# Reading a minibinder's interface with 8-oxo-dGTP diphosphatase

Target, 8-oxo-dGTP diphosphatase from Gammaproteobacteria: MKVVHVAVGVISRGTDIFITLRPDNVHQGGKWEFPGGKVEEGETLLEALSRELAEEVGIDVISTQPITIITHDYGDKIVKLDVHSVSEFTGEPHGKEGQLSKWINVHQLDASDFPEANVPIITALKQQ

Starting minibinder, 64 residues: QSEELAILEYYLYFTIQDAERDARRLREGEAKSRSARESLIEEIEEDLIEAREVIEKIREILSQ

In silico complex, binder last:
Amino acid sequence: MKVVHVAVGVISRGTDIFITLRPDNVHQGGKWEFPGGKVEEGETLLEALSRELAEEVGIDVISTQPITIITHDYGDKIVKLDVHSVSEFTGEPHGKEGQLSKWINVHQLDASDFPEANVPIITALKQQ
Amino acid sequence: QSEELAILEYYLYFTIQDAERDARRLREGEAKSRSARESLIEEIEEDLIEAREVIEKIREILSQ
């Protein structure tokens, strides 16, 4: 049984959330998303988010807070999306890999603009 | 069923992104040593194997 641990970072500044746009030419292209990636062997969640966010959006993470965990058991694998708020960081978030990005007020988030897996994340954010 | 497919799509997307980043680093000469280059190649191979496994799982679910 393998557990795949995926870290998802919801970068916030007050009530504004930083989101990035998937390129049009990929699966679910043209949808907005939260940055993140797999937690590697020997990494904590904070280490994984720090590495991924520095690489993807150019920030240095100071701390994170849990929001929600989304899991599914596929028999031979369990996939866990571990979603954390990132409100303590240095640097200015930007699309460091060339992706378009923006700040959006949390109440303006529209789940239809995101991949289906992000819907529970949007719901949790809007219920705060 | 749609939630389980959505989670697999998200996982597949990140796995492909990891492989693309490592390929870019290799192309751009960011790995300065032979062992760093070999490590990137191994990571790309692992990500591609993993991506194929996820695709097979997606096919399994769709066939139900």
């Amino acid at each position: 049984m393998k557990v795949v641990h995926v870290a998802v970072g919801v970068i916030s500044r007050g009530t504004d959330i930083f989101i990035t746009l998937r390129p049009d030419n990929v699966h679910q292209g043209g949808k907005w998303e939260f940055p993140g990636g797999k937690v590697e062997e020997g990494e904590t969640l904070l280490e994984a988010l720090s590495r991924e966010l520095a690489e993807e959006v150019g920030i240095d993470v100071i701390s994170t807070q849990p929001i929600t965990i989304i899991t599914h058991d596929y028999g031979d694998k369990i996939v866990k999306l571990d979603v954390h708020s990132v409100s303590e960081f240095t640097g200015e978030p930007h699309g460091k890999e060339g992706q378009l990005s923006k700040w959006i007020n949390v109440h303006q988030l529209d789940a239809s603009d995101f991949p289906e897996a992000n819907v529970p994340i949007i719901t949790a954010l809007k219920q705060q | 069923q749609s939630e389980e497919l959505a989670i697999l799509e998200y996982y597949l997307y990140f796995t492909i992104q990891d492989a693309e980043r490592d390929a870019r680093r290799l192309r751009e000469g960011e790995a300065k040593s032979r062992s760093a280059r070999e490590s990137l190649i191994e990571e790309i191979e692992e990500d591609l194997i993993e991506a194929r496994e996820v695709i097979e799982k997606i096919r399994e679910i769709l066939s139900q």

The target's site has a largely nonpolar stretch, formed by Val4, Val6, Ile70, Tyr74, Val79, Leu81 and Ala117, and an acidic cluster of Glu52, Glu55, Glu56 and Glu97. The binder's first helix spans both, while its second helix forms salt bridges with target Lys38, Asp76 and Lys77.

However plausible they seem, all structures and binding effects here are computed, not measured. Each design makes substitutions in the incumbent, the best binder so far.

## 1. Glu3→Met and Phe14→Leu

Q: What follows from Glu3→Met and Phe14→Leu, both in the first helix?

A: Computed binding goes up sharply, and this design becomes the incumbent. Glu3 had no stable partner, whereas Met3 lies against target Ala117 and Pro120, a nonpolar surface suited to its flexible, greasy chain. Leu14 keeps the phenylalanine's contact with target Val6 but leaves Gly36 and Gly37. The methionine's added packing may explain the gain, though the two substitutions cannot be separated.

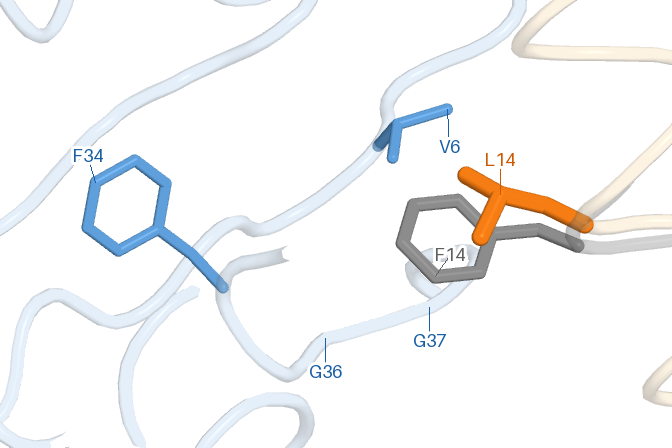
Phe14→Leu near target Val6, Gly36 and Gly37, with the old side chain gray, the new one orange and target residues blue. Here and below, any dashes link polar atoms that lie close in one sampled model; the text goes by what most predictions agree on, which may be fewer bonds.

## 2. Glu4→Lys and Asp18→Tyr

Q: How does the binder fare when Glu4→Lys and Asp18→Tyr replace two acids?

A: Predicted affinity decreases, so the incumbent stays. Lys4 keeps the backbone hydrogen bond to target Tyr74 but loses contact with His72. Asp18 sat close to like charges on target Glu40 and Glu52; Tyr18 instead touches Lys38 and hydrogen-bonds to Glu52. That exchange looks favorable, so the contacts do not readily explain the decline.

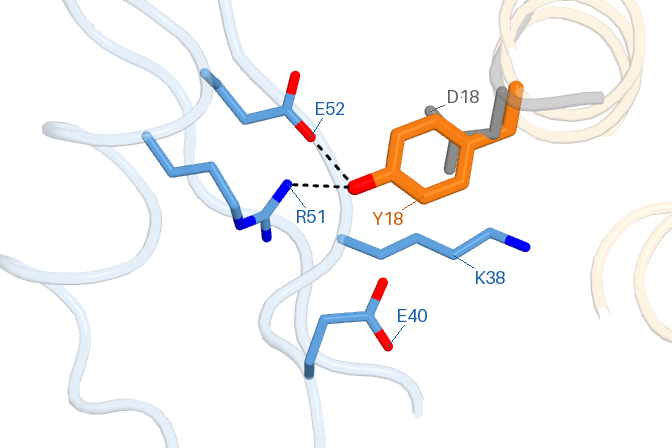
Asp18→Tyr beside target Lys38, Glu40 and Glu52.

## 3. Ala6→Val and Thr15→Asp

Q: What do Ala6→Val and Thr15→Asp do to the first helix's interface?

A: Computed binding goes down steeply, and neither is kept. Val6 meets target Glu116 and Ala117, as alanine did. Position 15, previously without a steady contact, gains a salt bridge to target Lys38. Valine and aspartate are both modest helix formers, which might matter, but the contacts leave the size of the loss unexplained.

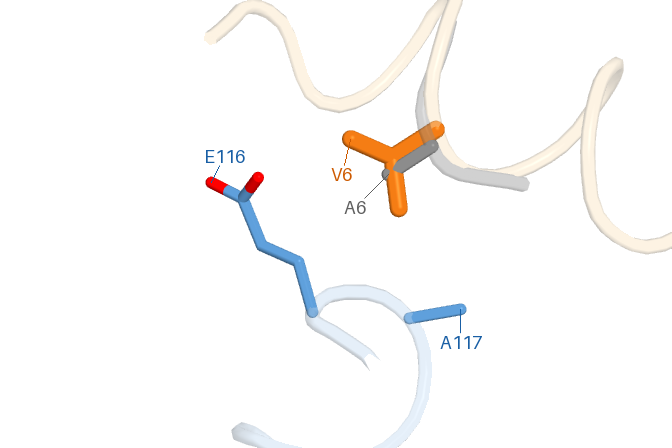
Ala6→Val beside target Glu116 and Ala117.

## 4. Tyr10→Phe and Lys57→Arg

Q: What about a conservative substitution in each helix, Tyr10→Phe and Lys57→Arg?

A: There is a large decrease in predicted affinity, and the incumbent stands. Lacking the hydroxyl, Phe10 still touches target Leu81 and Ala117 but no longer Asn118. Arg57 only grazes target Tyr74, giving up lysine's hydrogen bond to that backbone and its salt bridge to Asp76. Either loss could contribute.

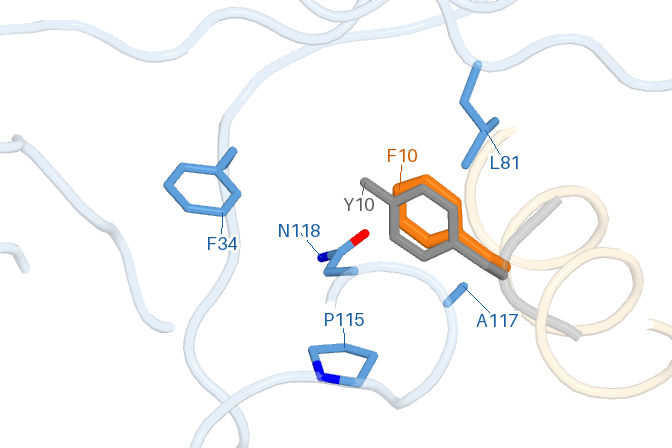
Tyr10→Phe with target Leu81, Ala117 and Asn118.

## 5. Glu4→Gly and Asp18→Gly

Q: What happens when Glu4→Gly and Asp18→Gly remove two side chains altogether?

A: Computed binding is about the same, and the incumbent is retained. Gly4 loses the packing against target His72 and Tyr74 but preserves the backbone hydrogen bond to Tyr74. Gly18 removes a negative charge from beside target Glu40 and Glu52. Perhaps neither side chain contributes much, or their effects cancel.

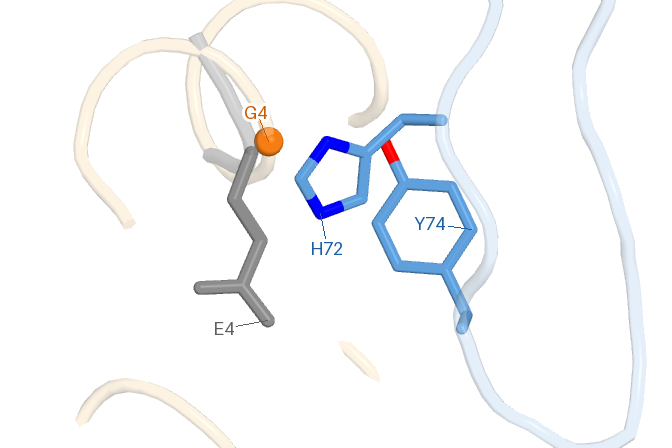
Glu4→Gly next to target His72 and Tyr74.

## 6. Tyr10→Phe and Ile61→Gln

Q: How does Tyr10→Phe behave alongside Ile61→Gln, near the end of the second helix?

A: Predicted affinity decreases, and the pair is dropped. Phe10 again misses target Asn118, while polar Gln61 hardly reaches the target Tyr74 ring that isoleucine rested against. Two declines cast suspicion on Phe10, but both designs also weaken a contact with target Tyr74.

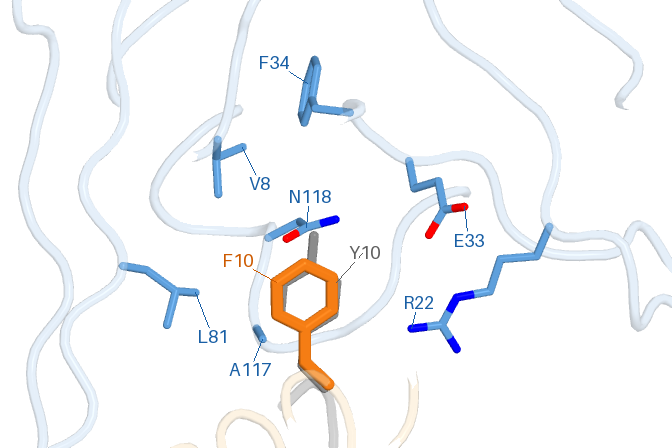
Tyr10→Phe amid target Phe34, Leu81, Ala117 and Asn118.

## 7. Glu4→Asn and Tyr10→Thr

Q: Where do two smaller side chains, from Glu4→Asn and Tyr10→Thr, lead?

A: Computed binding goes down, leaving the incumbent in place. Asn4 reproduces glutamate's contacts. Thr10, however, only brushes target Arg22 and Ala117, where tyrosine nestled against Leu81, Ala117 and Asn118. Binder Tyr13 also loses its hydrogen bond to target Glu33. The missing ring is the likelier cause.

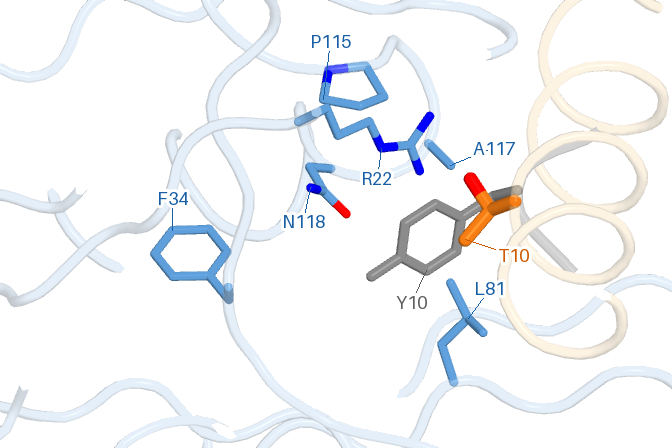
Tyr10→Thr with target Arg22, Leu81, Ala117 and Asn118.

## 8. Tyr11→Val and Thr15→Tyr

Q: What if Tyr11→Val and Thr15→Tyr move an aromatic ring one turn along the helix?

A: Predicted affinity decreases greatly, and the incumbent holds. Tyr11 touched target Val4, Lys38 and Val79. Now Val11 meets target Val6, Val79 and Leu81, while Tyr15 takes over the Val4 and Lys38 contacts. The binder shifts, and its Met3 and Ala6 both leave target Ala117, suggesting that the new packing costs fit elsewhere.

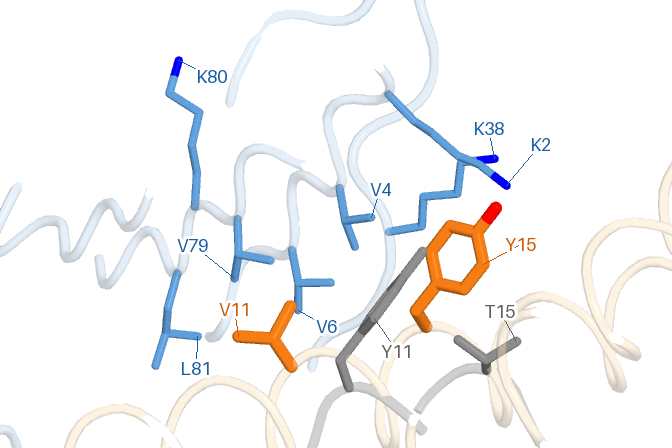
Tyr11→Val and Thr15→Tyr near target Val4, Val6, Lys38, Val79 and Leu81.

## 9. Glu20→Tyr and Arg24→Gln

Q: Farther along the first helix, what comes of Glu20→Tyr and Arg24→Gln?

A: Computed binding goes down a long way, and both are discarded. Glu20 only skimmed target Arg22, as Arg24 did target Glu97, and neither replacement finds a lasting partner. Such marginal contacts do not explain so large a loss. The original residues, one turn apart, might stabilize the helix through their opposite charges.

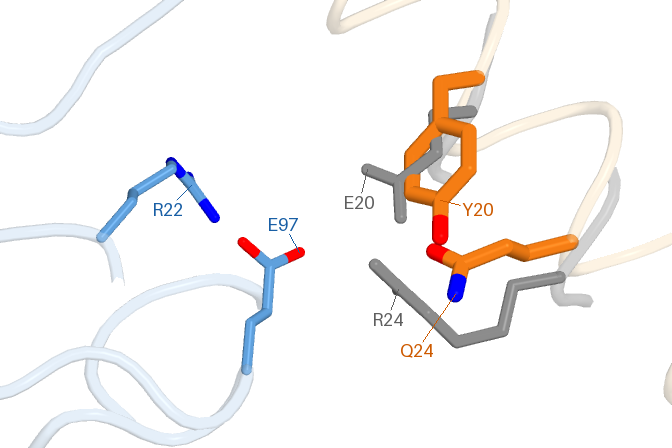
Glu20→Tyr and Arg24→Gln with target Arg22 and Glu97.

## 10. Met3→Trp and Leu8→Phe

Q: How does the site respond to two new aromatics, from Met3→Trp and Leu8→Phe?

A: Predicted affinity decreases sharply, and the incumbent remains. Met3 lay against target Ala117 and Pro120, and Leu8 against target Tyr74. The altered binder cannot be placed reliably, so its contacts are unknown. The rings may be too bulky, but that is conjecture.

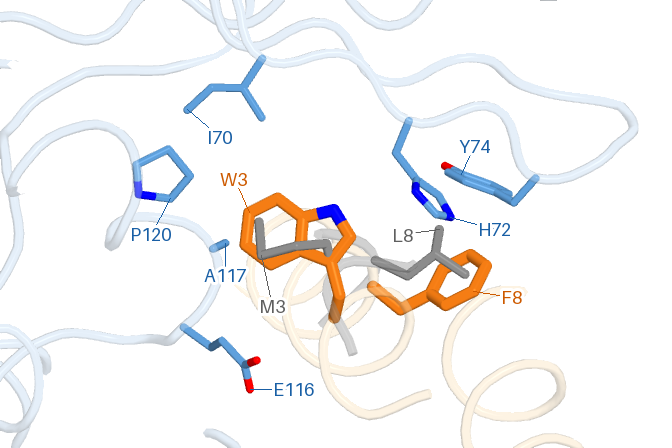
Met3→Trp and Leu8→Phe with target Tyr74, Ala117 and Pro120.

## 11. Tyr11→Trp

Q: What does Tyr11→Trp do by itself?

A: Computed binding goes up, making this the incumbent. Trp11 keeps tyrosine's contacts with target Val4 and Val79 and trades Lys38 for Lys77. Its broader ring probably covers the valines and lysine's hydrocarbon stem more fully. Neighbors adjust too: binder Thr15 now hydrogen-bonds to target Lys38, and binder Ile7 exchanges target Ile70 for Tyr74.

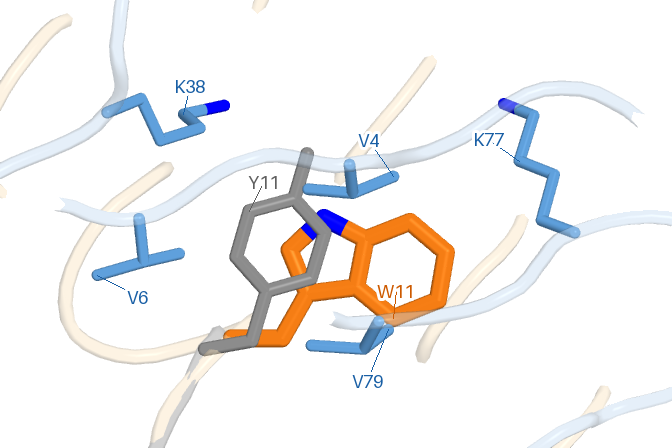
Tyr11→Trp among target Val4, Lys38, Lys77 and Val79.

## 12. Leu14→Arg and Glu50→Arg

Q: What results when Leu14→Arg and Glu50→Arg add an arginine to each helix?

A: Predicted affinity decreases by a wide margin, so neither carries forward. Leu14, touching target Val6 and Gly37, gives way to an arginine that pairs with target Glu33 and Glu56 and bonds to the Gly36 backbone. Arg50 gains a salt bridge to target Glu40 but sets a positive charge beside Lys38, glutamate's former partner. That repulsion, or the cost of stripping water from Arg14, may outweigh the new bridges.

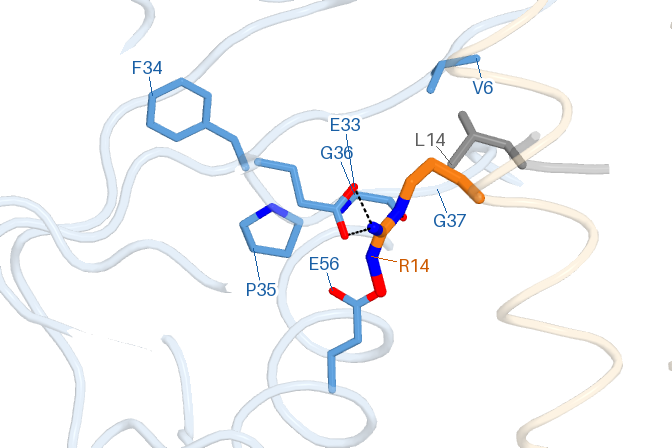
Leu14→Arg near target Val6, Glu33, Gly36 and Glu56.

## 13. Thr15→Leu

Q: What is the effect of Thr15→Leu, exchanging polar for nonpolar?

A: Computed binding goes down, and threonine stays. Its hydroxyl hydrogen-bonds to target Lys38; leucine cannot do so and finds no steady contact of its own. Binder Leu14 also slips off target Val6. Losing these interactions plausibly accounts for the decline.

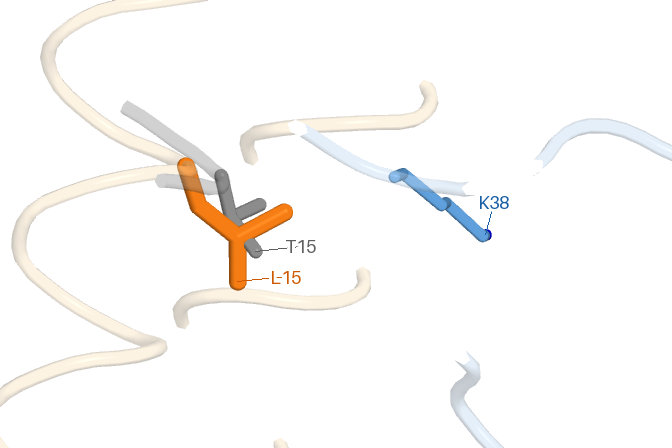
Thr15→Leu beside target Lys38.

## 14. Tyr13→Ala and Gln17→Arg

Q: In the middle of the first helix, how do Tyr13→Ala and Gln17→Arg play out?

A: Predicted affinity increases, and both join the incumbent. Ala13 surrenders tyrosine's packing against target Arg22, Val26 and Glu33, along with the hydrogen bond to Glu33. Where Gln17 scarcely reached the target, Arg17 forms salt bridges with its Glu52 and Glu56 and hydrogen-bonds to its Gly36 backbone. A long cation suits this acidic cluster and may drive the gain, although alanine's share is unknown.

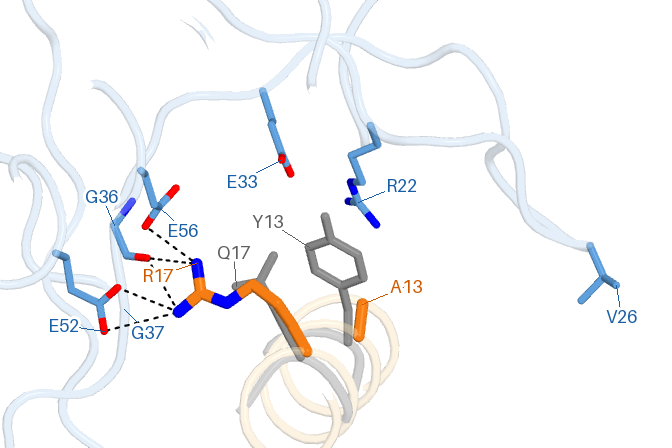
Tyr13→Ala and Gln17→Arg with target Arg22, Glu33, Gly36, Glu52 and Glu56.

## 15. Glu4→His and Arg17→Gln

Q: What if Glu4→His accompanies the reversion Arg17→Gln?

A: Computed binding goes down, and the incumbent is unchanged. His4 adds hydrogen bonds to target His72 and the Asp73 backbone. Gln17 turns to target Arg22, abandoning Gly36, Glu52 and Glu56. A decline despite histidine's extra bonds supports the inference that Arg17 matters.

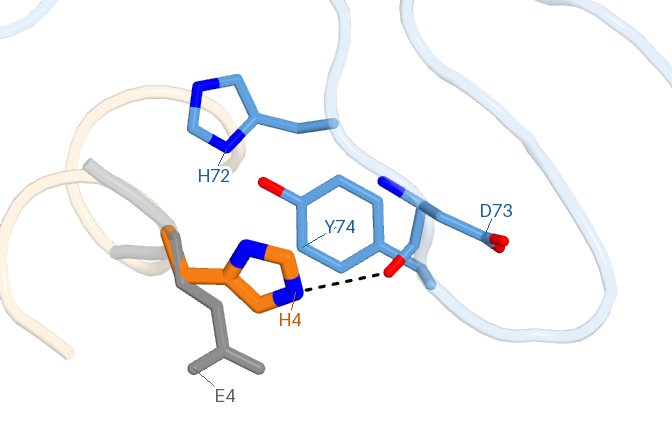
Glu4→His next to target His72, Asp73 and Tyr74.

## 16. Glu4→Lys

Q: What does the charge reversal Glu4→Lys do alone?

A: Predicted affinity holds roughly steady, and Glu4 is kept. Both side chains rest against target His72 and Tyr74, and the backbone hydrogen bond to Tyr74 persists. Charge seems unimportant here, which points toward Asp18→Tyr as the liability in design 2, albeit on a different incumbent.

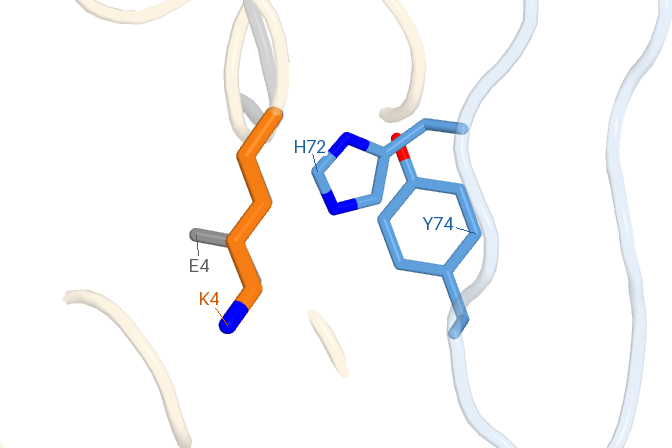
Glu4→Lys alongside target His72 and Tyr74.

## 17. Tyr10→Trp and Leu14→Tyr

Q: What happens when Tyr10→Trp and Leu14→Tyr enlarge side chains on successive turns?

A: Computed binding goes down heavily, and neither is adopted. Trp10 keeps target Leu81 and Ala117 and adds Val6. Tyr14 hydrogen-bonds to the backbone of target Gly36 and Gly37 but loses leucine's contacts with Val6 and Lys38. Two large neighbors may crowd each other, though the contacts alone do not establish this.

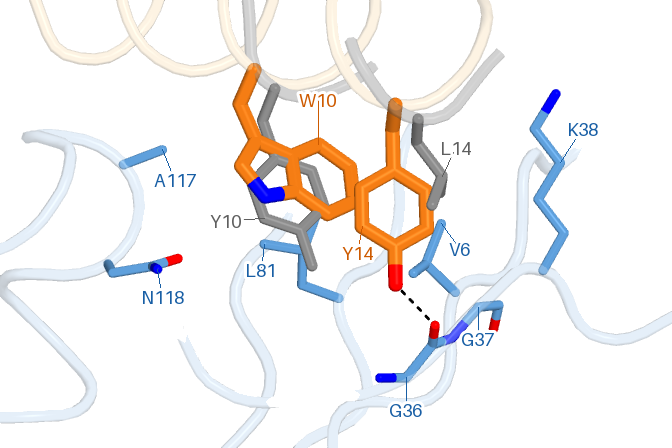
Tyr10→Trp and Leu14→Tyr among target Val6, Gly36, Gly37, Leu81 and Ala117.

## 18. Met3→Asn and Trp11→Gln

Q: How do the amides introduced by Met3→Asn and Trp11→Gln fare?

A: Predicted affinity decreases steeply, so the incumbent stays. Asn3 leaves target Ala117 and Pro120 for glancing contact with Thr71 and His72. Gln11 still touches target Val4 and hydrogen-bonds to Lys77, but loses Val79. Polar amides probably cover these nonpolar patches poorly.

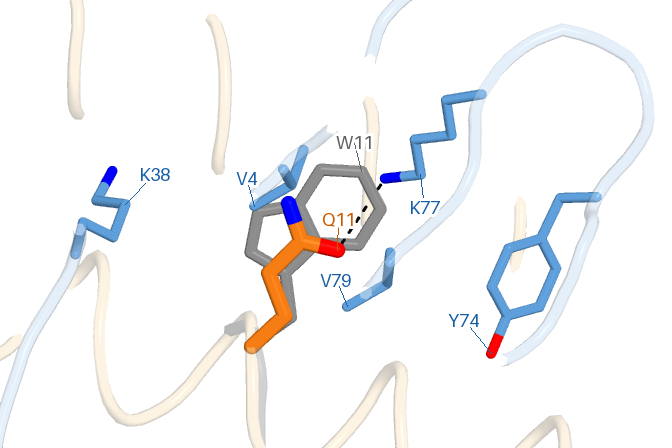
Trp11→Gln near target Val4, Lys77 and Val79.

## 19. Leu14→Glu and Arg21→Asn

Q: What follows when Leu14→Glu and Arg21→Asn make the first helix more negative?

A: Computed binding goes down, and the pair is set aside. Glu14 exchanges packing against target Val6, Gly37 and Lys38 for a salt bridge to Arg22, close to the like charge of Glu33. Asn21 forfeits arginine's bridges to target Glu52, Glu55, Glu56 and Glu97. Lost packing and lost charge pairing may both contribute.

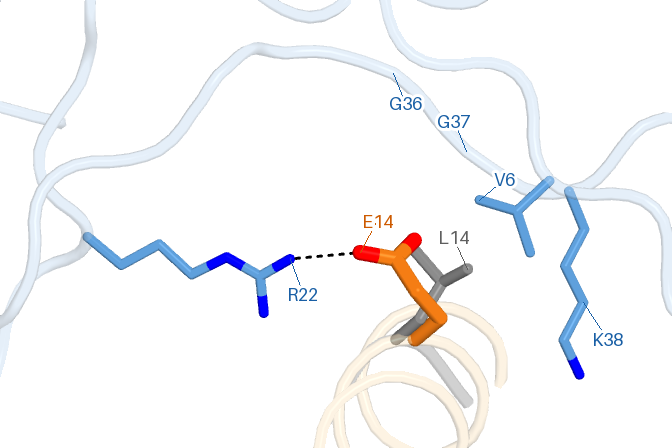
Leu14→Glu with target Val6, Arg22, Gly37 and Lys38.

## What this target wants from a binder

The best overall is design 14: QSMELAILEYWLALTIRDAERDARRLREGEAKSRSARESLIEEIEEDLIEAREVIEKIREILSQ

It carries Glu3→Met, Tyr11→Trp, Tyr13→Ala, Phe14→Leu and Gln17→Arg. Its predicted affinity is far above that of the start, and its interface is modelled with confidence.

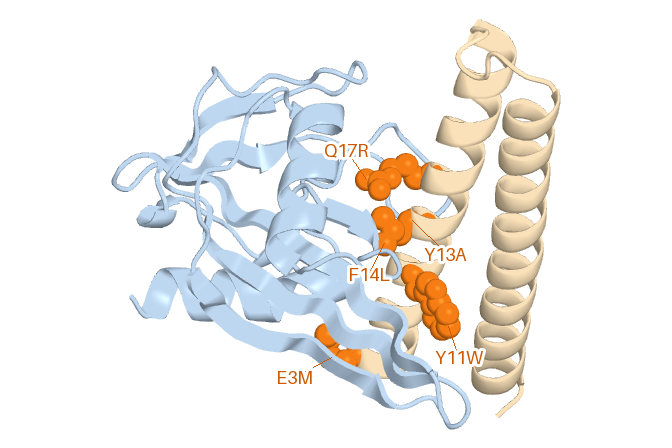
The final complex, with the target pale blue, the binder pale orange and side chains that differ from the start as orange spheres.

The predictions favor a first helix that matches nonpolar patches with nonpolar side chains: Met3 against target Ala117 and Pro120, Tyr10 against target Leu81 and Ala117, Trp11 over target Val4 and Val79, and Leu14 beside target Val6. Farther along, they favor Thr15 hydrogen-bonding to target Lys38, and long positive side chains, Arg17 and Arg21, facing the acidic cluster. The second helix supplies complementary charges, with Glu50, Glu53 and Lys57 meeting target Lys38, Lys77 and Asp76, respectively. Among these preferences, only Trp11 and Thr15 are supported by single substitutions; the rest are inferred from paired changes or contacts.

Binder position 4 appears tolerant, probably because its backbone supplies the hydrogen bond, and position 13 can do without its ring when Arg17 is present. The predictions disfavor designs that replace Tyr10, put amides at 3 and 11, add aromatic bulk at 3 and 8, place a charge or a ring at 14, or replace Glu20 and Arg24 together. Extra hydrogen bonds and salt bridges do not guarantee an increase in predicted affinity, especially when existing packing is given up to make them.